A nanobody against a DUF4252 domain-containing protein

The surface this nanobody covers on the DUF4252 domain-containing protein of Ornithobacterium rhinotracheale is built from strands, loops and helices, and mixes hydrophobic side chains with charged and polar ones. All structures here are computed, and each mutation's effect is inferred from a predicted interface rather than measured.

Target: MKKVFLTLSFLAMSLTFAQVTPEFDKRLKDNQLTFDYPKSFENVPVIENAQMPYDFAIKMPNKDFEVRYRIVQALEGKNITAKDIDAYTLIAASNIGGVNKANRIMTLSSNDVKNEFNADFGSVTITEVKGDFTKNKYKYCYLVTLAKDKVATVYIMYLGNNVQEFRSLMDPIINSLKFK

Starting nanobody: QVQLQESGGGLVQAGGSLRLSCAASGGGLSNFDVAWFRQAPGKAREFAAGILALFDATDYEDSVKGRFTISRDNAKNTMYLQMNSLKPEDTAVYYCAAEGFRLRQKNYSRVMSDYWGKGTQVTVSS

Modelled complex:
């Protein structure tokens, strides 16, 4: 009886080993965020990077598609404005890909950011990726930057090798991370 | 307020070529998804070709792939549709369209509602 349960539990743990770390769970809760862990993904280790640190990463097994999440808590007494989000996106893209590697920065509509993420502001770009950021595994980053005033700024980095595939790969998981 | 105006339509023999232009005024196209649609007599308007704002990715309806090429010139605020190897089935009114960027790119360049041109007639004779 217990041996059968242990065998099934081990297989179940092996099949369902895909969950946020305790550290990331705390950062989510401290910043009024939720994360719905997407099916068909698994955790990957965080690679230390001083210029663009991040808190958590997942990838599709057997696919060149990884997602990295960075949460930056809002500073007390500082407001985040619509102009700030495009600047944050440009700075983050420069840290990921180097100066002048980003495509055009596109500001998201207020309705889209509210409806999808319960956020106040959002901005996107695609940039080439510096080799050391991903150990030369990925060529491009689709960067989504979100902010909720007085709460946090979030960077969602979709990493891949084919920009034409980003839409189909992102759509099922685009709001896995969102504000409460 | 963006306004779109097509030009370059006309009558052409099968196997021939035409180049359509869509000039924009009142705002720049570089931050828009842009597309060409067409409506044949008695049929619904259908997508032909498009360019996504982000990264300039192109998309083509299967029946025009390899024959049609969409492009844009942001300095001239104009997009183009080069149509080669034209067939009588390509006879339609051709519309240019522009859509503000959407995070969810469902049928990205294939669903447009913000801005439309008045259309230009293309007629391909046997």
């Amino acid at each position: 009886m217990k041996k059968v349960f242990l065998t099934l539990s081990f297989l179940a743990m092996s099949l369902t080993f895909a969950q946020v770390t305790p550290e990331f769970d705390k950062r989510l809760k401290d910043n009024q965020l939720t994360f719905d862990y997407p099916k068909s993904f698994e955790n990957v280790p965080v690679i230390e990077n001083a210029q663009m640190p991040y808190d958590f990463a997942i990838k599709m097994p057997n696919k060149d598609f990884e997602v990295r999440y960075r949460i930056v808590q809002a500073l007390e007494g500082k407001n985040i404005t619509a102009k700030d989000i495009d600047a944050y996106t440009l700075i983050a893209a420069s840290n990921i890909g180097g100066v002048n590697k980003a495509n055009r920065i596109m500001t998201l509509s207020s309705n889209d950011v509210k409806n999808e993420f319960n956020a106040d502001f959002g901005s996107v770009t695609i940039t080439e990726v510096k080799g050391d950021f991903t150990k030369n595994k990925y060529k491009y980053c689709y960067l989504v930057t979100l902010a909720k005033d007085k709460v946090a700024t979030v960077y969602i980095m979709y990493l891949g090798n084919n920009v034409q595939e980003f839409r189909s790969l992102m759509d099922p998981i685009i709001n896995s991370l969102k504000f409460k | 307020q963006v306004q779109l105006q097509e030009s370059g339509g006309g009558l052409v023999q099968a196997g021939g070529s035409l180049r359509l232009s869509c000039a924009a005024s009142g705002g720049g196209l570089s931050n828009f998804d842009v597309a060409w649609f067409r409506q044949a007599p008695g049929k619904a308007r259908e997508f032909a070709a498009g360019i996504l704002a982000l990264f300039d990715a192109t998309d083509y309806e299967d029946s025009v792939k390899g024959r049609f090429t969409i492009s844009r010139d942001n300095a001239k605020n104009t997009m183009y549709l080069q149509m080669n190897s034209l067939k009588p089935e390509d006879t339609a009114v051709y519309y240019c369209a522009a859509e503000g960027f959407r995070l969810r790119q469902k049928n990205y360049s294939r669903v447009m509602s913000d801005y439309w041109g008045k259309g230009t007639q293309v007629t391909v004779s046997s």

Numbering is sequential along each chain, not by an antibody scheme. Both chains have an R104, and mutations always belong to the binder.

The first variant is F55→S + D56→Y + M112→D. In CDR2, F55 rests on target I126, Y140 and V163, and D56 pairs with target R104; M112 in CDR3 has no steady partner. The sequence containing these mutations is predicted to bind more tightly and becomes the running best. S55 only grazes the target, and Y56 and D112 make no lasting contact, but binder L52, L54 and A57 gain contacts with target R167, N103 and Q164, respectively. CDR2 may be resettling, though no single mutation can take the credit.

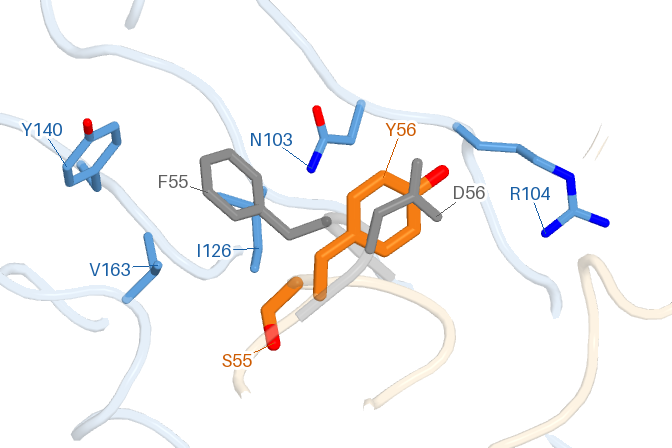
F55→S + D56→Y near target R104, I126, Y140 and V163, with old side chains gray, new ones orange and target residues blue. Here and below, any dashes link polar atoms that lie close in one sampled model; a bond that most other predictions lack is treated as absent in the text.

L54→I alters a CDR2 leucine lying against target M106, V124, T125, I126 and Y142. The binder bearing it is expected to stick less well than the running best. Isoleucine keeps most of these neighbours but loses I126, perhaps because branching nearer the backbone fits this version of the interface less well.

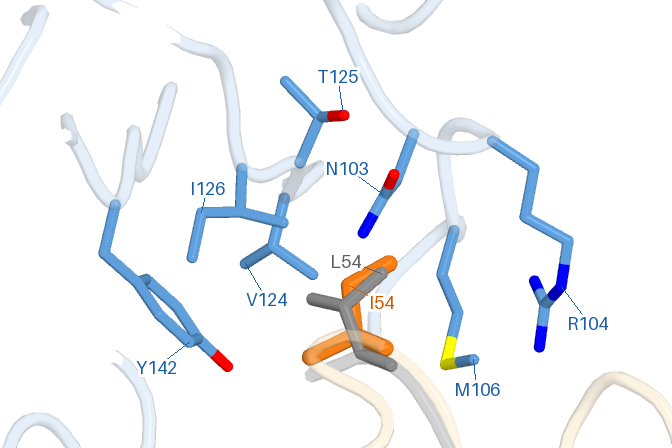
L54→I among target M106, V124, T125, I126 and Y142.

R104→G removes a CDR3 side chain that forms salt bridges with target E116 and D171 and leans on I174. This variant should, by prediction, bind less tightly than the running best. Glycine merely brushes target R167, D171 and I174, and the lost charge pairing is the likely cost.

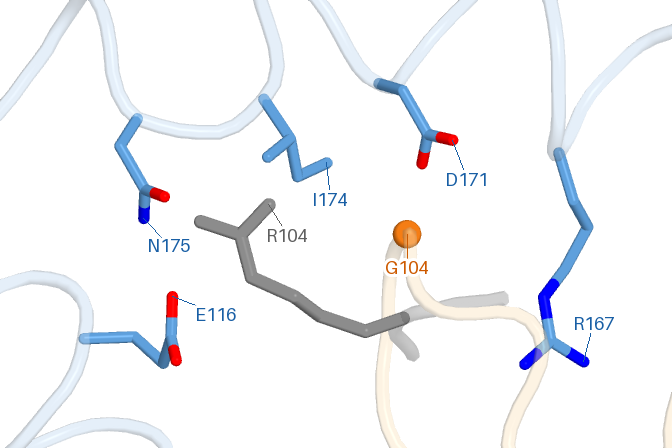
R104→G beside target E116, R167, D171 and I174.

In T58→D + F101→A + R104→Q, that arginine changes along with T58 in CDR2, whose backbone hydrogen-bonds to target Q164, and F101 in CDR3, which covers target M106 and V124. Against the running best, predicted binding is far worse. The complex has no reliable arrangement, so I can only suspect the combined loss of hydrophobic cover and positive charge.

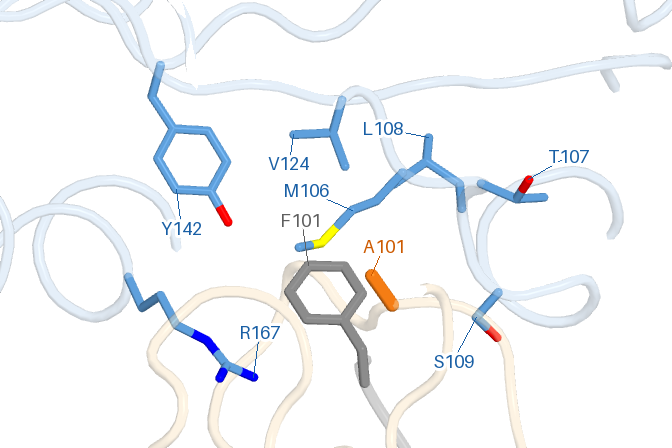
F101→A near target M106, L108 and V124.

Next is S55→Y + Q105→N + K106→Y. S55 skims target I126 and V163; in CDR3, Q105 lies against target R167 and K106 has no stable contact. The sequence containing these changes is modelled as binding far more loosely. It cannot be placed with confidence. Restoring bulk at 55 might disturb CDR2, but the CDR3 changes could equally be responsible.

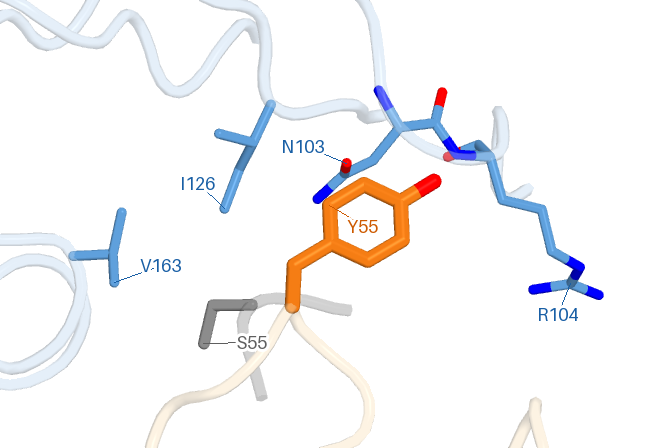
S55→Y, laid onto the earlier design's pose, near target N103, R104, I126 and V163.

S30→L + T58→G + K106→R spans the three loops. S30 in CDR1 grazes target R104, T58 bonds to target Q164, and K106 is free. The binder bearing them is predicted to stick about as well as the running best, which stays unchanged. L30 now lies against target R104 and bonds to it through the backbone, G58 loses Q164, and R106 brushes target R167. Other CDR2 contacts shift too, and the gains and losses plausibly cancel.

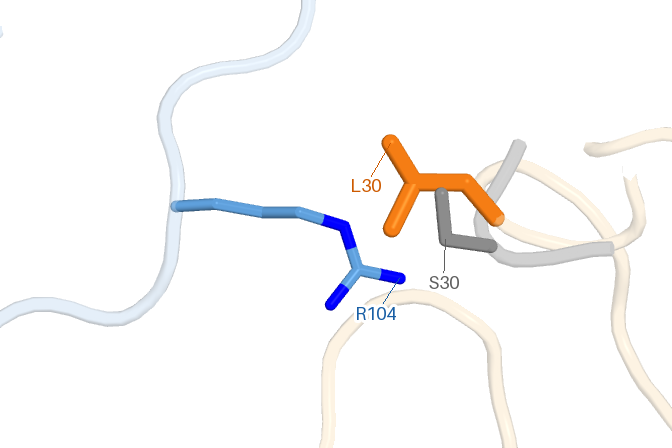
S30→L beside target R104.

L54→M + A57→L + L103→Y changes L54 on the target's strands, A57 against target Q164, and L103, a CDR3 residue nestled among target L108, F117, Y142 and I174. This variant is expected to bind far less tightly than the running best. No dependable pose emerges. Tyrosine may be too large for the hydrophobic site around 103, although its effect is not isolated.

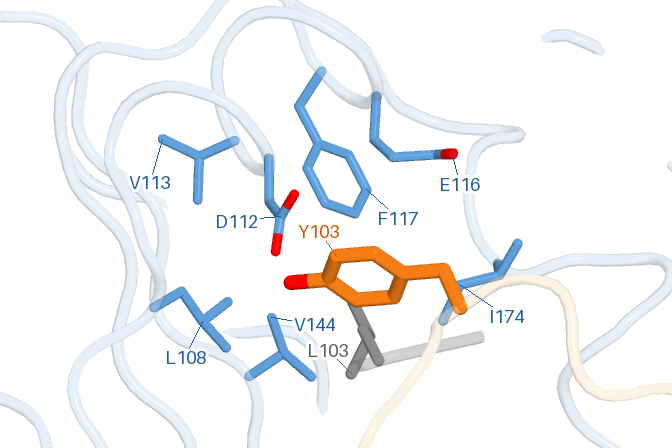
L103→Y near target L108, D112, F117 and I174.

F101→P, alone, takes away the ring that covers target M106 and V124. Compared with the running best, the prediction is far worse. The binder's position becomes uncertain, probably because proline offers less hydrophobic surface and also constrains the CDR3 backbone.

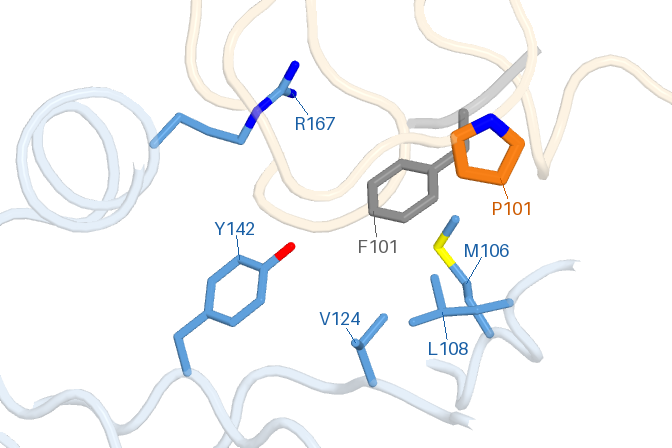
F101→P near target M106, L108, V124 and Y142.

L54→Y + T58→H + L103→N replaces both leucines on the target's hydrophobic surface and the threonine bonded to target Q164. The sequence containing these mutations is computed to bind far more loosely. There is no trustworthy pose to inspect, but crowding at 54 and a polar amide at 103 are both plausible causes.

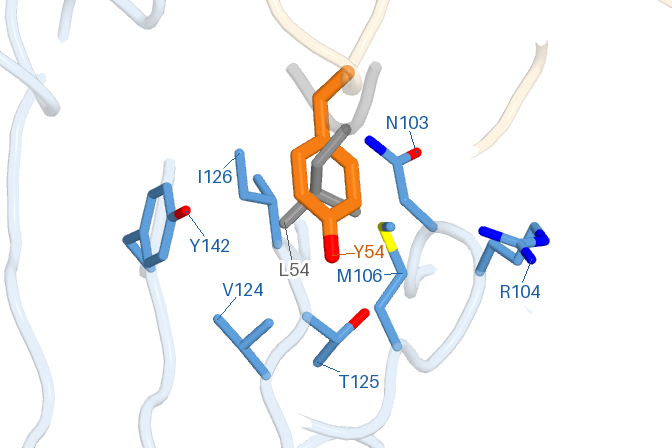
L54→Y, laid onto the earlier design's pose, among target M106, V124, I126 and Y142.

In N31→F + D33→Q + R104→F, the CDR1 residues N31 and D33 start out hydrogen-bonded to target R104 and salt-bridged to target R167, respectively, while binder R104 holds target E116 and D171. The binder bearing these changes is predicted to stick far worse than the running best. Its placement is unresolved, but none of the replacements can form a salt bridge, which may explain the drop.

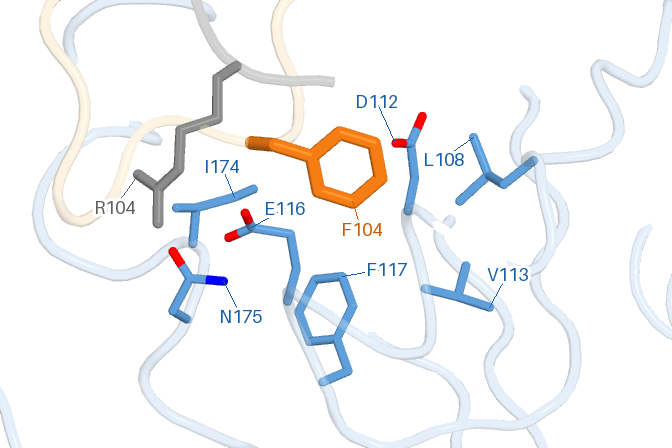
R104→F near target E116, F117 and I174.

N31→V + R104→Y + Q105→R again replaces the asparagine bonded to target R104 and the arginine between the target's acids, plus the glutamine against target R167. The variant is expected to bind far less tightly than the running best. It finds no convincing pose. Besides the lost salt bridges, the new arginine could repel target R167.

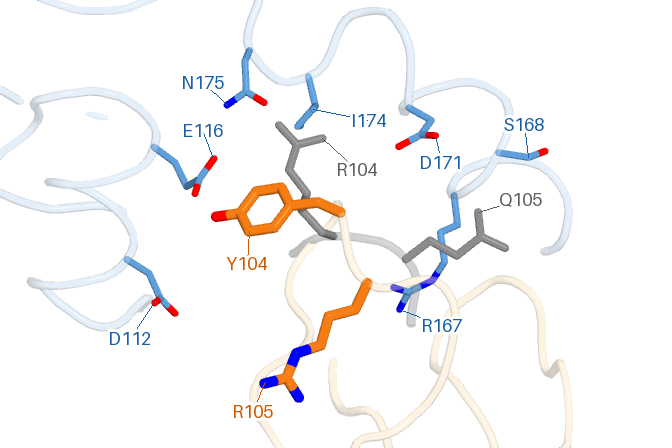
R104→Y + Q105→R near target E116, R167 and D171.

L54→I + Y56→D + Q105→G changes the leucine on the target's strands, a tyrosine without a steady partner, and the glutamine against target R167. Set against the running best, predicted binding is better, and all three mutations are carried forward. I54 now reaches target I126, the restored D56 lightly touches target R104, and G105 skims target R167 and D171. Binder L52 gains contact with target Q164, and A57 with target V163. Since isoleucine alone was unfavourable, its companions probably either outweigh it or help it fit.

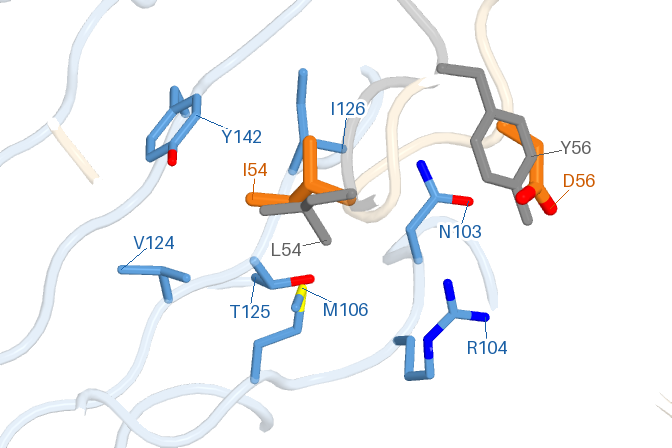
L54→I + Y56→D near target R104, M106, V124 and I126.

R110→P affects a CDR3 residue with no persistent target contact. The sequence containing it is predicted to bind more tightly and becomes the running best. Proline makes no steady contact either, but a backbone hydrogen bond to target R167 passes from binder R102 to binder R104, and binder A53 leaves target M106. These contacts hardly explain the gain; proline may favour a suitable loop shape.

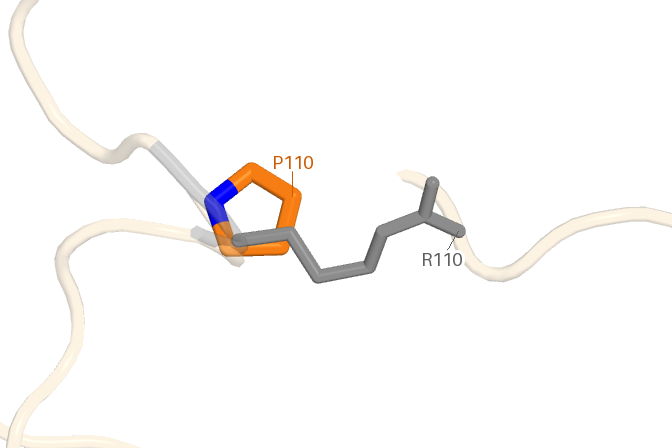
R110→P, with no target residue close enough to be drawn.

In A57→S + F101→P + R104→T, A57 starts against target V163 and Q164, F101 on target M106 and V124, and R104 between target E116 and D171. The binder bearing them is modelled as sticking far worse than the running best. S57 adds a hydrogen bond to target Q164, but P101 loses V124 and T104 loses the salt bridges, which likely matters more.

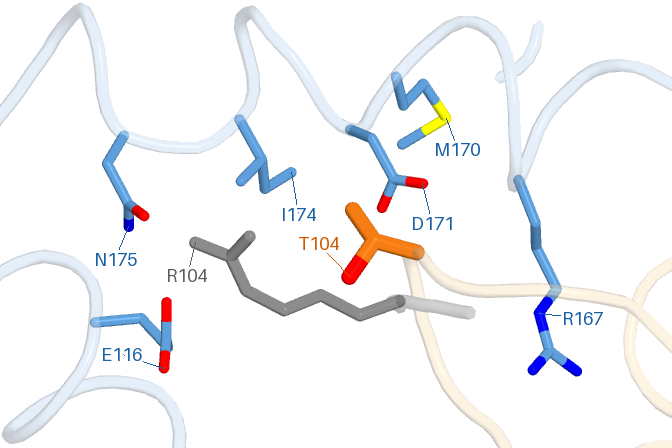
R104→T near target E116, M170, D171 and I174.

R104→T alone replaces the arginine paired with target E116 and D171. This variant is expected to bind less tightly than the running best. Threonine lies against target M170, D171 and I174 and hydrogen-bonds to D171, yet a short neutral side chain apparently cannot replace arginine's reach and charge.

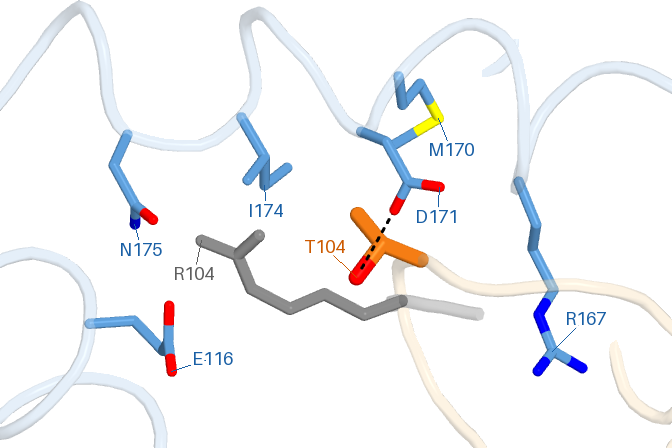
R104→T beside target E116, R167, M170 and D171.

F101→P, now in the newer background, again removes the ring from target M106 and V124. Relative to the running best, predicted binding is worse. This time the pose holds, with proline touching only M106, while binder L52 and A57 lose target V163. The smaller side chain probably leaves the hydrophobic patch poorly covered.

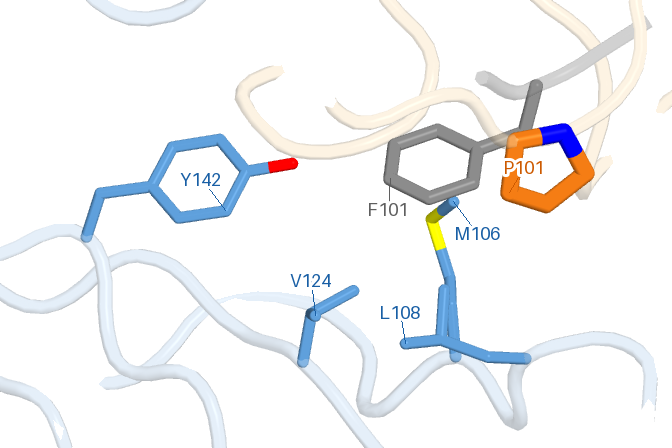
F101→P beside target M106, L108, V124 and Y142.

The best design overall carries L54→I + F55→S + Q105→G + R110→P + M112→D. Its interface is confidently modelled, and it is predicted to bind far better than the start.

Final nanobody: QVQLQESGGGLVQAGGSLRLSCAASGGGLSNFDVAWFRQAPGKAREFAAGILAISDATDYEDSVKGRFTISRDNAKNTMYLQMNSLKPEDTAVYYCAAEGFRLRGKNYSPVDSDYWGKGTQVTVSS

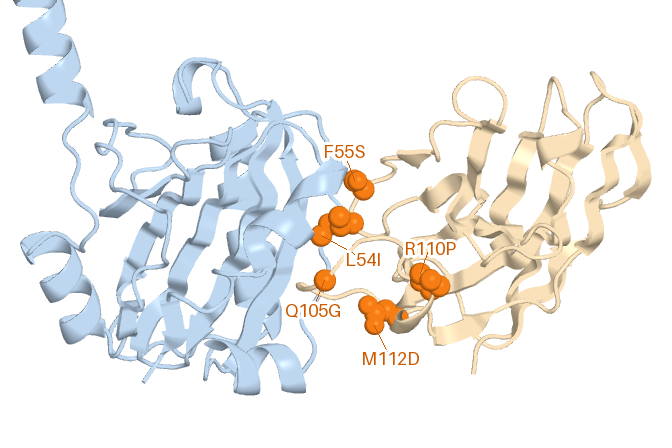
The whole final complex, with the target pale blue, the binder pale orange and side chains that differ from the start as orange spheres.

The predictions favour a binder that covers this target's hydrophobic patch and pairs with the charges around it. Single mutations give the clearest support to arginine at binder 104, reaching target E116 and D171, and phenylalanine at 101, over target M106 and V124. Binder 54 suits leucine or isoleucine, depending on the surrounding sequence. Leucine at 103, against target L108, F117 and I174, also looks favoured, though it is only changed alongside other residues. In the final model, binder D33 and E99 pair with target R167, binder D56 pairs with target R104, and both CDR2 and CDR3 hydrogen-bond to target Q164.

Small residues at binder 55 and 105 belong to favourable combinations, and proline at 110 improves the prediction without steady target contact. The predictions argue against neutral replacements at 104 and loss of the aromatic ring at 101, and, less certainly, against bulky or polar replacements at 54 and 103.